User: The target is a bacterial type I restriction enzyme R protein N-terminal domain-containing protein.

Target sequence: MGFQDSNYSIYEKIPCFITGRLVYDTDRERIKQKLARFMVEELGYYLDDFVVDRDILIQVGGVKVKAIVDLSVVVDGKTLMILRGGPGSVVTRESGTVAAARLLETDYIVPWAVQANLFDASILDVKKKKAVAYGWDNIPTRKELISMTSQWPPPKLPEQRVPVERQILYSYDTHG

Starting binder: MKKKDKKILKHFKKIFKGMDLSELLFAQGILRKAIDRQFDIKNYSPYNGPFDEEKYELLIAILKAANKQLDKF

Model: All structures and binding changes here are computed predictions, not laboratory measurements.

User: The first trial makes L21T and L25F in the binder's second helix, and L63I and D71E in its third. The leucines touch target Val164, Ile168 and Val91/Thr92, respectively, while Asp71 pairs with target Arg102, Lys129 and Arg161. What happens?

Model: Predicted binding is far weaker, with no reliable pose. Reshaping several hydrophobic contacts together may spoil the fit, but no single edit can be blamed.

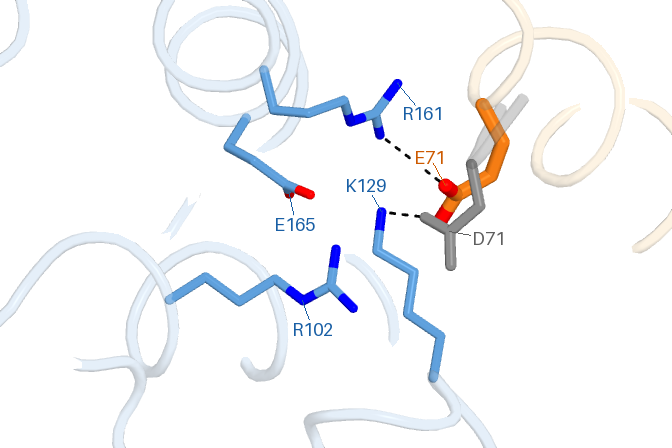
D71E is shown near target Arg102, Lys129 and Arg161, with the old side chain gray, the new orange and target residues blue. Here and below, any dashes link polar atoms that lie close in one sampled model; the description keeps to bonds found in a majority of the models.

User: Next are L21P, D36E, L63I and K64R. Besides those leucine contacts, second-helix Asp36 bonds to target Thr92 and Arg93, and third-helix Lys64 to target Tyr134.

Model: Predicted affinity decreases. Glu36 and Arg64 keep those bonds, but Pro21 and Ile63 only graze the target. Lost packing and proline's strain on a helix are plausible causes.

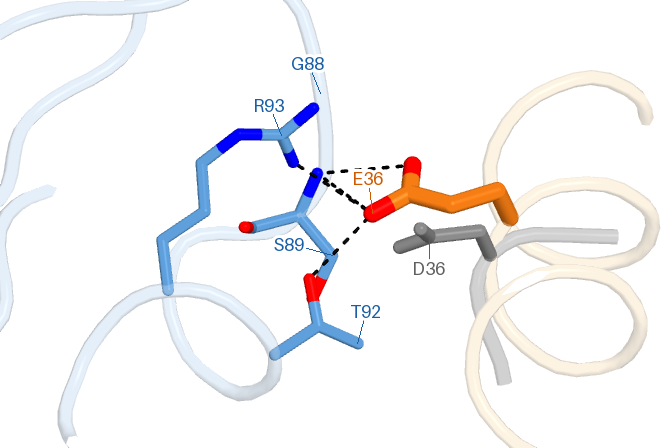
D36E is shown with target Ser89, Thr92 and Arg93.

User: What about A34G, D36N, I60V and N67E? Ala34 has no steady contact, Asp36 pairs with target Arg93, Ile60 touches target Val91, and third-helix Asn67 brushes target Ser95 and Lys129.

Model: This is expected to be a stronger binder, and becomes the running best. Asn36 gives up the salt bridge but hydrogen-bonds to target Thr92 and the Ser89 backbone. Val60 keeps its contact, and Gly34 makes none. The longer Glu67 packs against target Ser95 and Tyr172, bonding to the latter. The new polar contacts may share the credit.

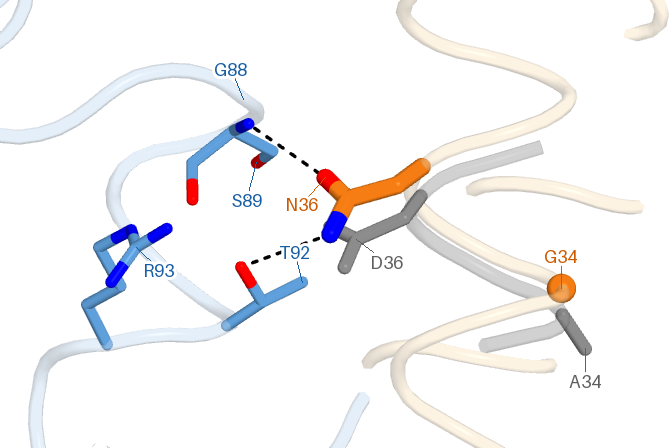
D36N and A34G are shown with target Ser89, Thr92 and Arg93.

User: From there, consider R32N, K33Q, N36T and K64V. Second-helix Arg32 bonds to the target backbone at Thr92, Tyr172 and His175. Lys33 touches target Gly176, Asn36 holds target Ser89 and Thr92, and Lys64 now pairs with target Glu94.

Model: Predicted affinity falls sharply, and the binder cannot be placed confidently. Every replacement is shorter, so these partners may be out of reach.

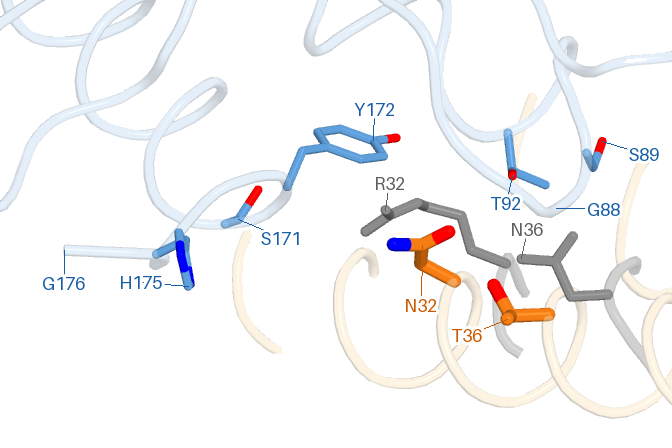
R32N and N36T are shown with target Ser89, Thr92, Tyr172 and His175.

User: And N36Q, K64Y, D71W and F73W? Asn36 bonds to target Thr92, Lys64 to target Glu94, and Asp71 to target Arg102 and Arg161. Terminal Phe73 rests on target Val164.

Model: Predicted binding is greatly reduced. Gln36 loses Thr92, Tyr64 offers only neutral bonds and packing, and Trp73 hardly touches. Trp71 lies against target Lys129 but cannot form salt bridges, so lost charge pairing probably contributes.

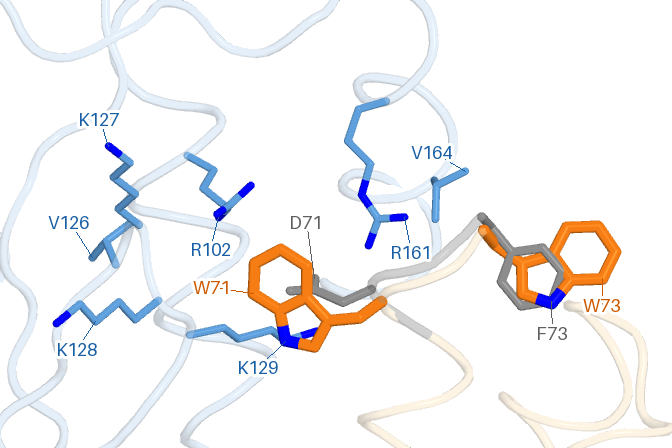
D71W and F73W are shown with target Arg102, Lys129, Arg161 and Val164.

User: How about K33H, E67D, L70R and F73G? Lys33 touches target Gly176, Glu67 bonds to target Tyr172, and the backbones of third-helix Leu70 and of Phe73 bond to target Arg161.

Model: Predicted binding is essentially unchanged, so the running best stays. His33 and Gly73 lose contact, Asp67 bonds to target Ser95, and Arg70 reaches target Ser95 and Ile168. Either the lost contacts matter little or the new ones compensate.

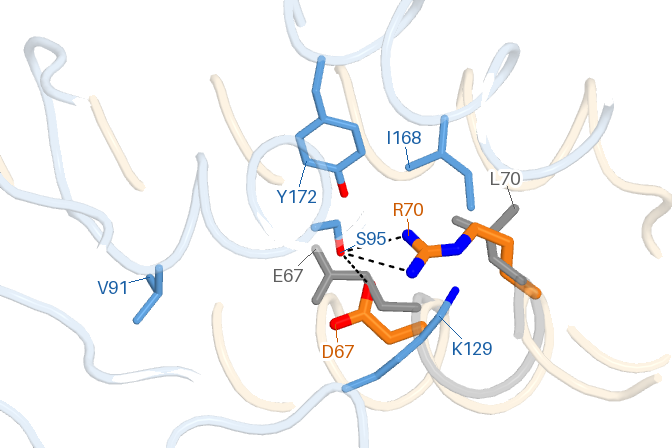
L70R and E67D are shown with target Ser95, Lys129, Ile168 and Tyr172.

User: Next come L25K, K64Q, E67D and F73Y. Leu25 lies against target Gln167 and Ile168, Lys64 pairs with target Glu94, Glu67 bonds to target Tyr172, and Phe73 touches target Val164.

Model: This is expected to be a much weaker binder, without a dependable pose. The previous trial tolerates Asp67 and losing Phe73, so suspicion falls on placing a charge against Ile168 and removing one beside Glu94.

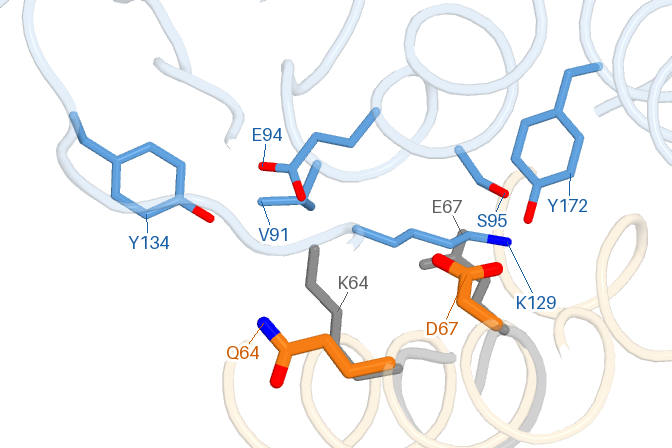
E67D and K64Q are laid onto the earlier design's pose near target Glu94, Ser95 and Tyr172.

User: What do F39Q, N43L, L70A and D71H do? Second-helix Phe39 covers target Gly88, Ser89 and Phe119, and Asn43 also touches Phe119. Leu70 and Asp71 both bond to target Arg161.

Model: Predicted affinity drops steeply. Neither Gln39 nor Leu43 reaches Phe119, Ala70 makes little contact, and His71 bonds to target Lys129 without any salt bridge. Losing both aromatic packing and the acid is a likely explanation.

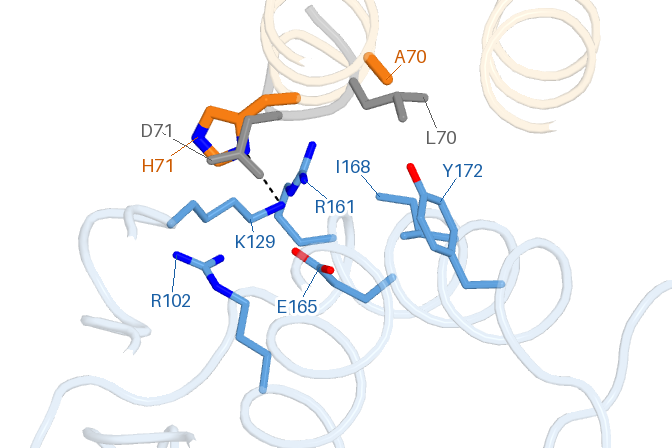
D71H and L70A are shown with target Arg102, Lys129, Arg161 and Ile168.

User: Now take L21K, Y56Q, V60M and E67I. Leu21 touches target Val164, third-helix Tyr56 bonds to target Ser89, Val60 meets target Val91, and Glu67 bonds to target Tyr172.

Model: Predicted binding is much weaker, and no trustworthy pose emerges. Lysine may suit Val164 poorly, and isoleucine's side chain cannot hydrogen-bond, though the cause remains uncertain.

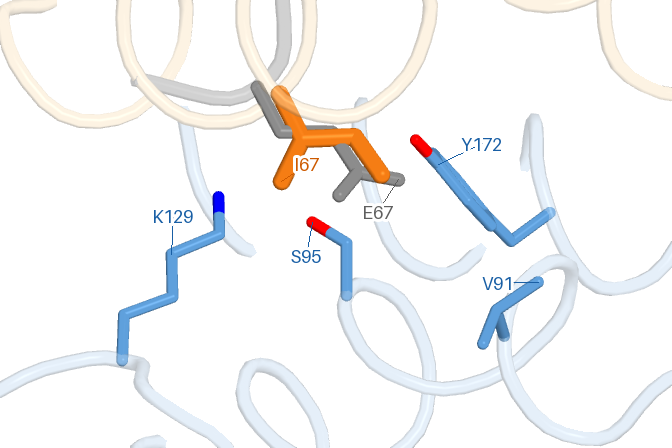
E67I is laid onto the earlier design's pose near target Ser95, Lys129 and Tyr172.

User: What about R32Y, L63F, E67D and L70I? Arg32 bonds to the target backbone, Leu63 now only skims target Val91, Thr92 and Tyr172, Glu67 bonds to Tyr172, and Leu70 to target Arg161.

Model: Predicted affinity decreases greatly. Phe63 packs on Thr92 and Tyr172, Asp67 pairs with target Lys129, and Ile70 meets target Ile168. However, Tyr32 bonds only to target Arg93, and losing arginine's backbone bonds may outweigh those additions.

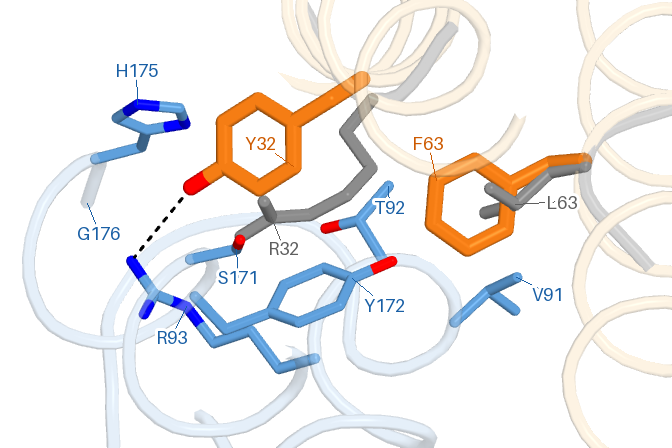
R32Y and L63F are shown with target Thr92, Arg93, Tyr172 and His175.

User: And Y56M, L63Q, K64R and K72M? Tyr56 bonds to target Ser89 and Lys64 to target Glu94, while Leu63 and Lys72 touch the target only lightly.

Model: Predicted binding is strongly reduced. Arg64 keeps Glu94 and adds target Tyr134, Gln63 bonds to target Tyr172, and Met72 stays peripheral. Met56 loses contact, and binder Glu67 loses its Tyr172 bond, either of which could be costly.

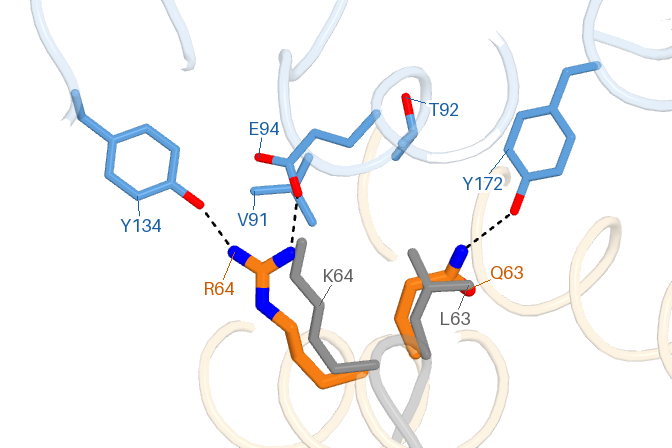
K64R and L63Q are shown with target Glu94, Tyr134 and Tyr172.

User: Consider L25F, Q28Y, F39Y and K64R. Leu25 packs against target Ile168, second-helix Gln28 bonds to target Ser171 and Tyr172, Phe39 touches target Phe119, and Lys64 pairs with target Glu94.

Model: A far weaker binder is expected. Phe25 keeps its contacts, Tyr28 bonds to target Ser95, and Arg64 again adds target Tyr134. Tyr39 bonds to target Asn117 but leaves Phe119, and binder Arg32 loses target His175. The added bulk may shift the second helix.

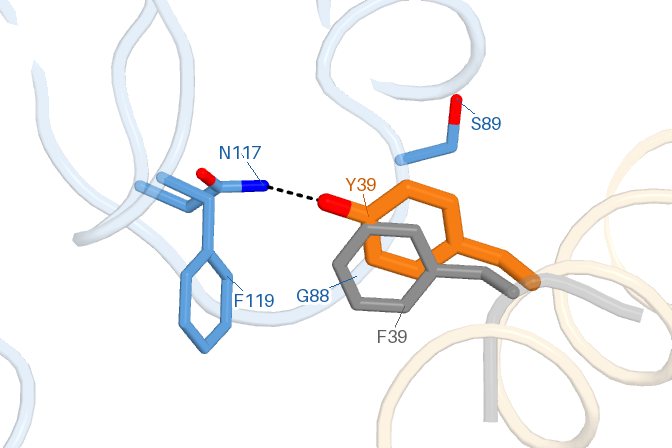
F39Y is shown with target Gly88, Ser89, Asn117 and Phe119.

User: How do S22A, Q28A, K64R and L70I fare? Ser22 has no steady contact, Gln28 bonds to target Ser171 and Tyr172, Lys64 to target Glu94, and Leu70 to target Arg161.

Model: Predicted affinity rises, making this the running best. Arg64 bonds to both Glu94 and target Tyr134, and Ile70 packs against target Ile168. Ala22 stays clear, while small Ala28 may make room, since binder Leu25 and Arg32 now reach Ser171. Arg64 and Ile70 also appear in losing trials, so the combination seems to matter.

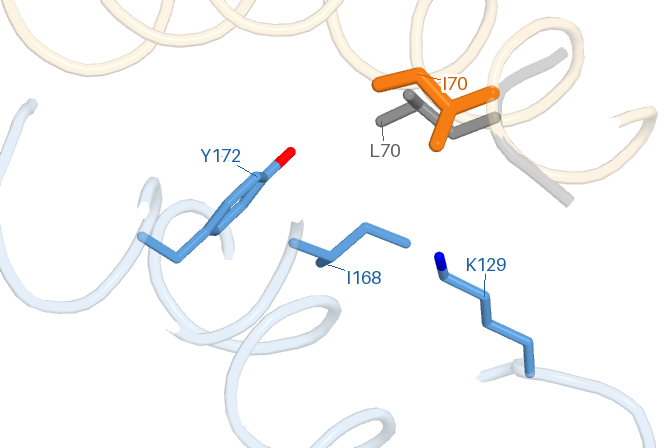
L70I is shown with target Lys129, Ile168 and Tyr172.

User: On that design, what about L25Y, R32M, I70M and K72Y? Leu25 and Ile70 touch target Ile168, Arg32 bonds to the target backbone at Ser171 and His175, and Lys72 grazes target Arg161.

Model: Predicted affinity falls a long way, leaving the pose unresolved. Methionine cannot donate arginine's hydrogen bonds, and the packing around Ile168 may also suffer.

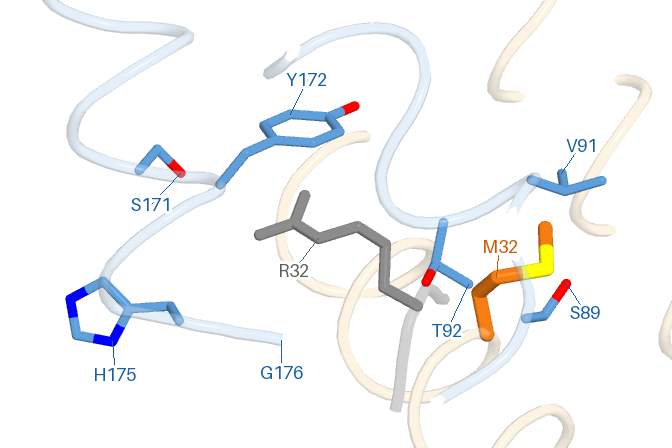
R32M is laid onto the earlier design's pose near target Thr92, Ser171 and His175.

User: Next are L25Y, R32Q, F39Y and E67F. Leu25 touches target Ile168, Arg32 bonds to target Ser171 and His175, Phe39 meets target Phe119, and Glu67 bonds to target Ser95 and Tyr172.

Model: Predicted binding is far weaker. Tyr25 leaves Ile168, Gln32 bonds only to the target's Thr92 backbone, Tyr39 again trades Phe119 for target Asn117, and Phe67 packs without bonding. These losses probably add up.

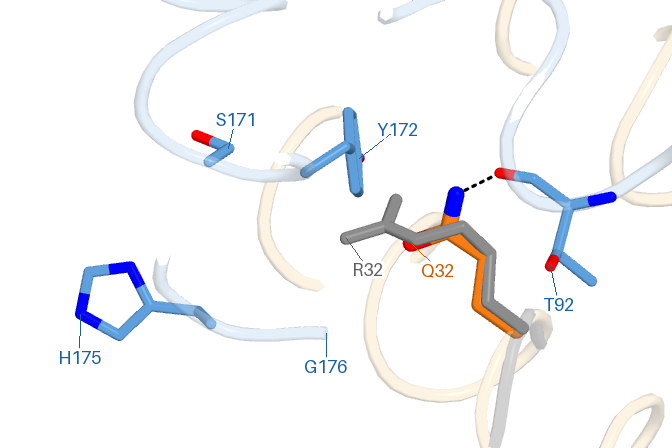
R32Q is shown with target Thr92, Ser171, Tyr172 and His175.

User: What of K33E, L63F, E67S and D71T? Lys33 touches target Gly176, Leu63 skims the interface, Glu67 bonds to target Ser95 and Tyr172, and Asp71 pairs with target Lys129.

Model: Predicted binding is sharply reduced, although Phe63 packs more fully. Glu33 loses contact, Ser67 keeps only Tyr172, and Thr71 touches Lys129 without a salt bridge. Removing both acids near that lysine may be the cost.

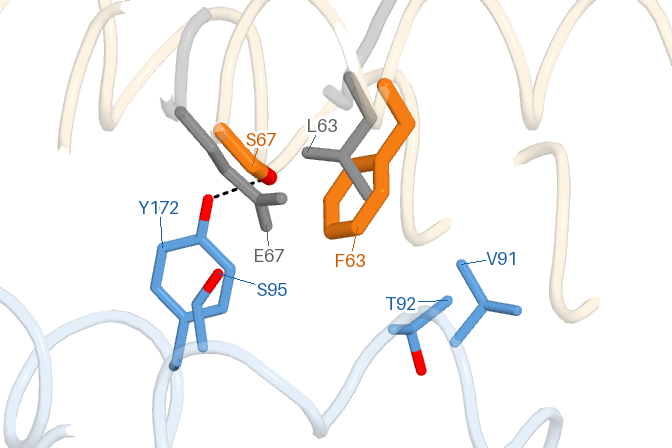
L63F and E67S are shown with target Val91, Thr92, Ser95 and Tyr172.

User: And R32M, N43Q, L63Y and R64N? Arg32 bonds to the target backbone, Asn43 touches target Phe119, Leu63 grazes target Thr92, and Arg64 holds target Glu94 and Tyr134.

Model: Predicted affinity decreases steeply. Gln43 keeps Phe119 and Tyr63 bonds to the Thr92 backbone, but Met32 only packs and Asn64 reaches neither former partner. Losing the arginines' bonds is the likeliest reason.

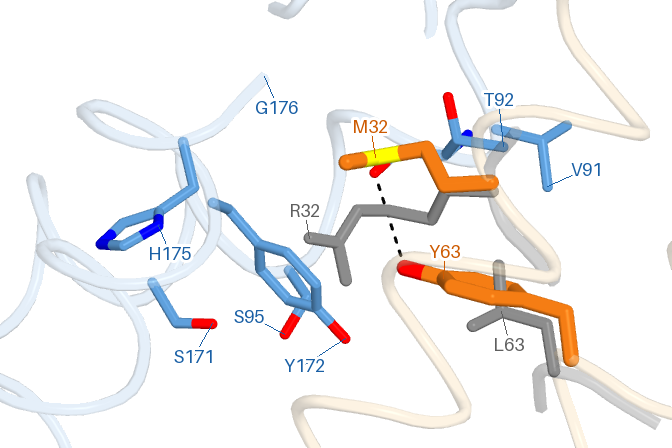
R32M and L63Y are shown with target Thr92, Ser171, Tyr172 and His175.

User: What about I35T, Y44F, R64K and F73A? Second-helix Ile35 and Tyr44 touch target Thr92 and Phe119, respectively, Arg64 holds target Glu94 and Tyr134, and Phe73 touches target Val164.

Model: This is expected to be a much weaker binder, with no credible pose. Earlier designs accommodate Lys64 or the loss of Phe73, which hints at Thr35 or Phe44, but the contacts do not settle it.

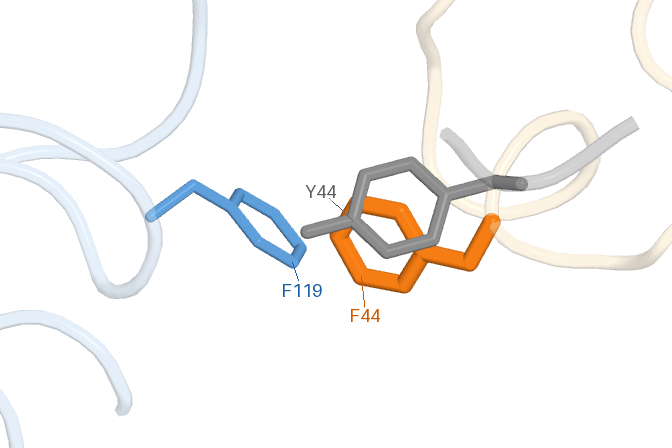
Y44F is laid onto the earlier design's pose beside target Phe119.

User: Which design is best overall, and what does this target want?

Model: The best carries S22A, Q28A, A34G, D36N, I60V, K64R, N67E and L70I. Its predicted binding is improved over the start, with a confidently modelled interface.

Final binder: MKKKDKKILKHFKKIFKGMDLAELLFAAGILRKGINRQFDIKNYSPYNGPFDEEKYELLVAILRAAEKQIDKF

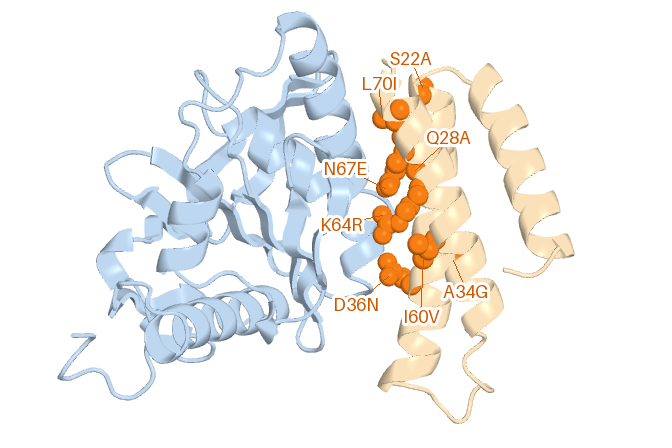
The whole final complex is shown with the target pale blue, the binder pale orange and side chains that differ from the start as orange spheres.

Every trial combines edits, so preferences at single positions are inferences. On the binder's second helix, the predictions favor Leu21 and Leu25 against target Val164 and Ile168, Arg32 reaching the target backbone, Ile35 and Asn36 at target Thr92, and Phe39 against target Phe119. On the third, they favor Tyr56 bonding to target Ser89, Arg64 between target Glu94 and Tyr134, an acid at 67 near target Ser95, Ile70 against target Ile168, and Asp71 beside target Lys129.

They disfavor replacing Arg32 or Asp71, polar residues at 21 or 39, and aromatic rings at 25 or 63, even where the replacement makes new contacts.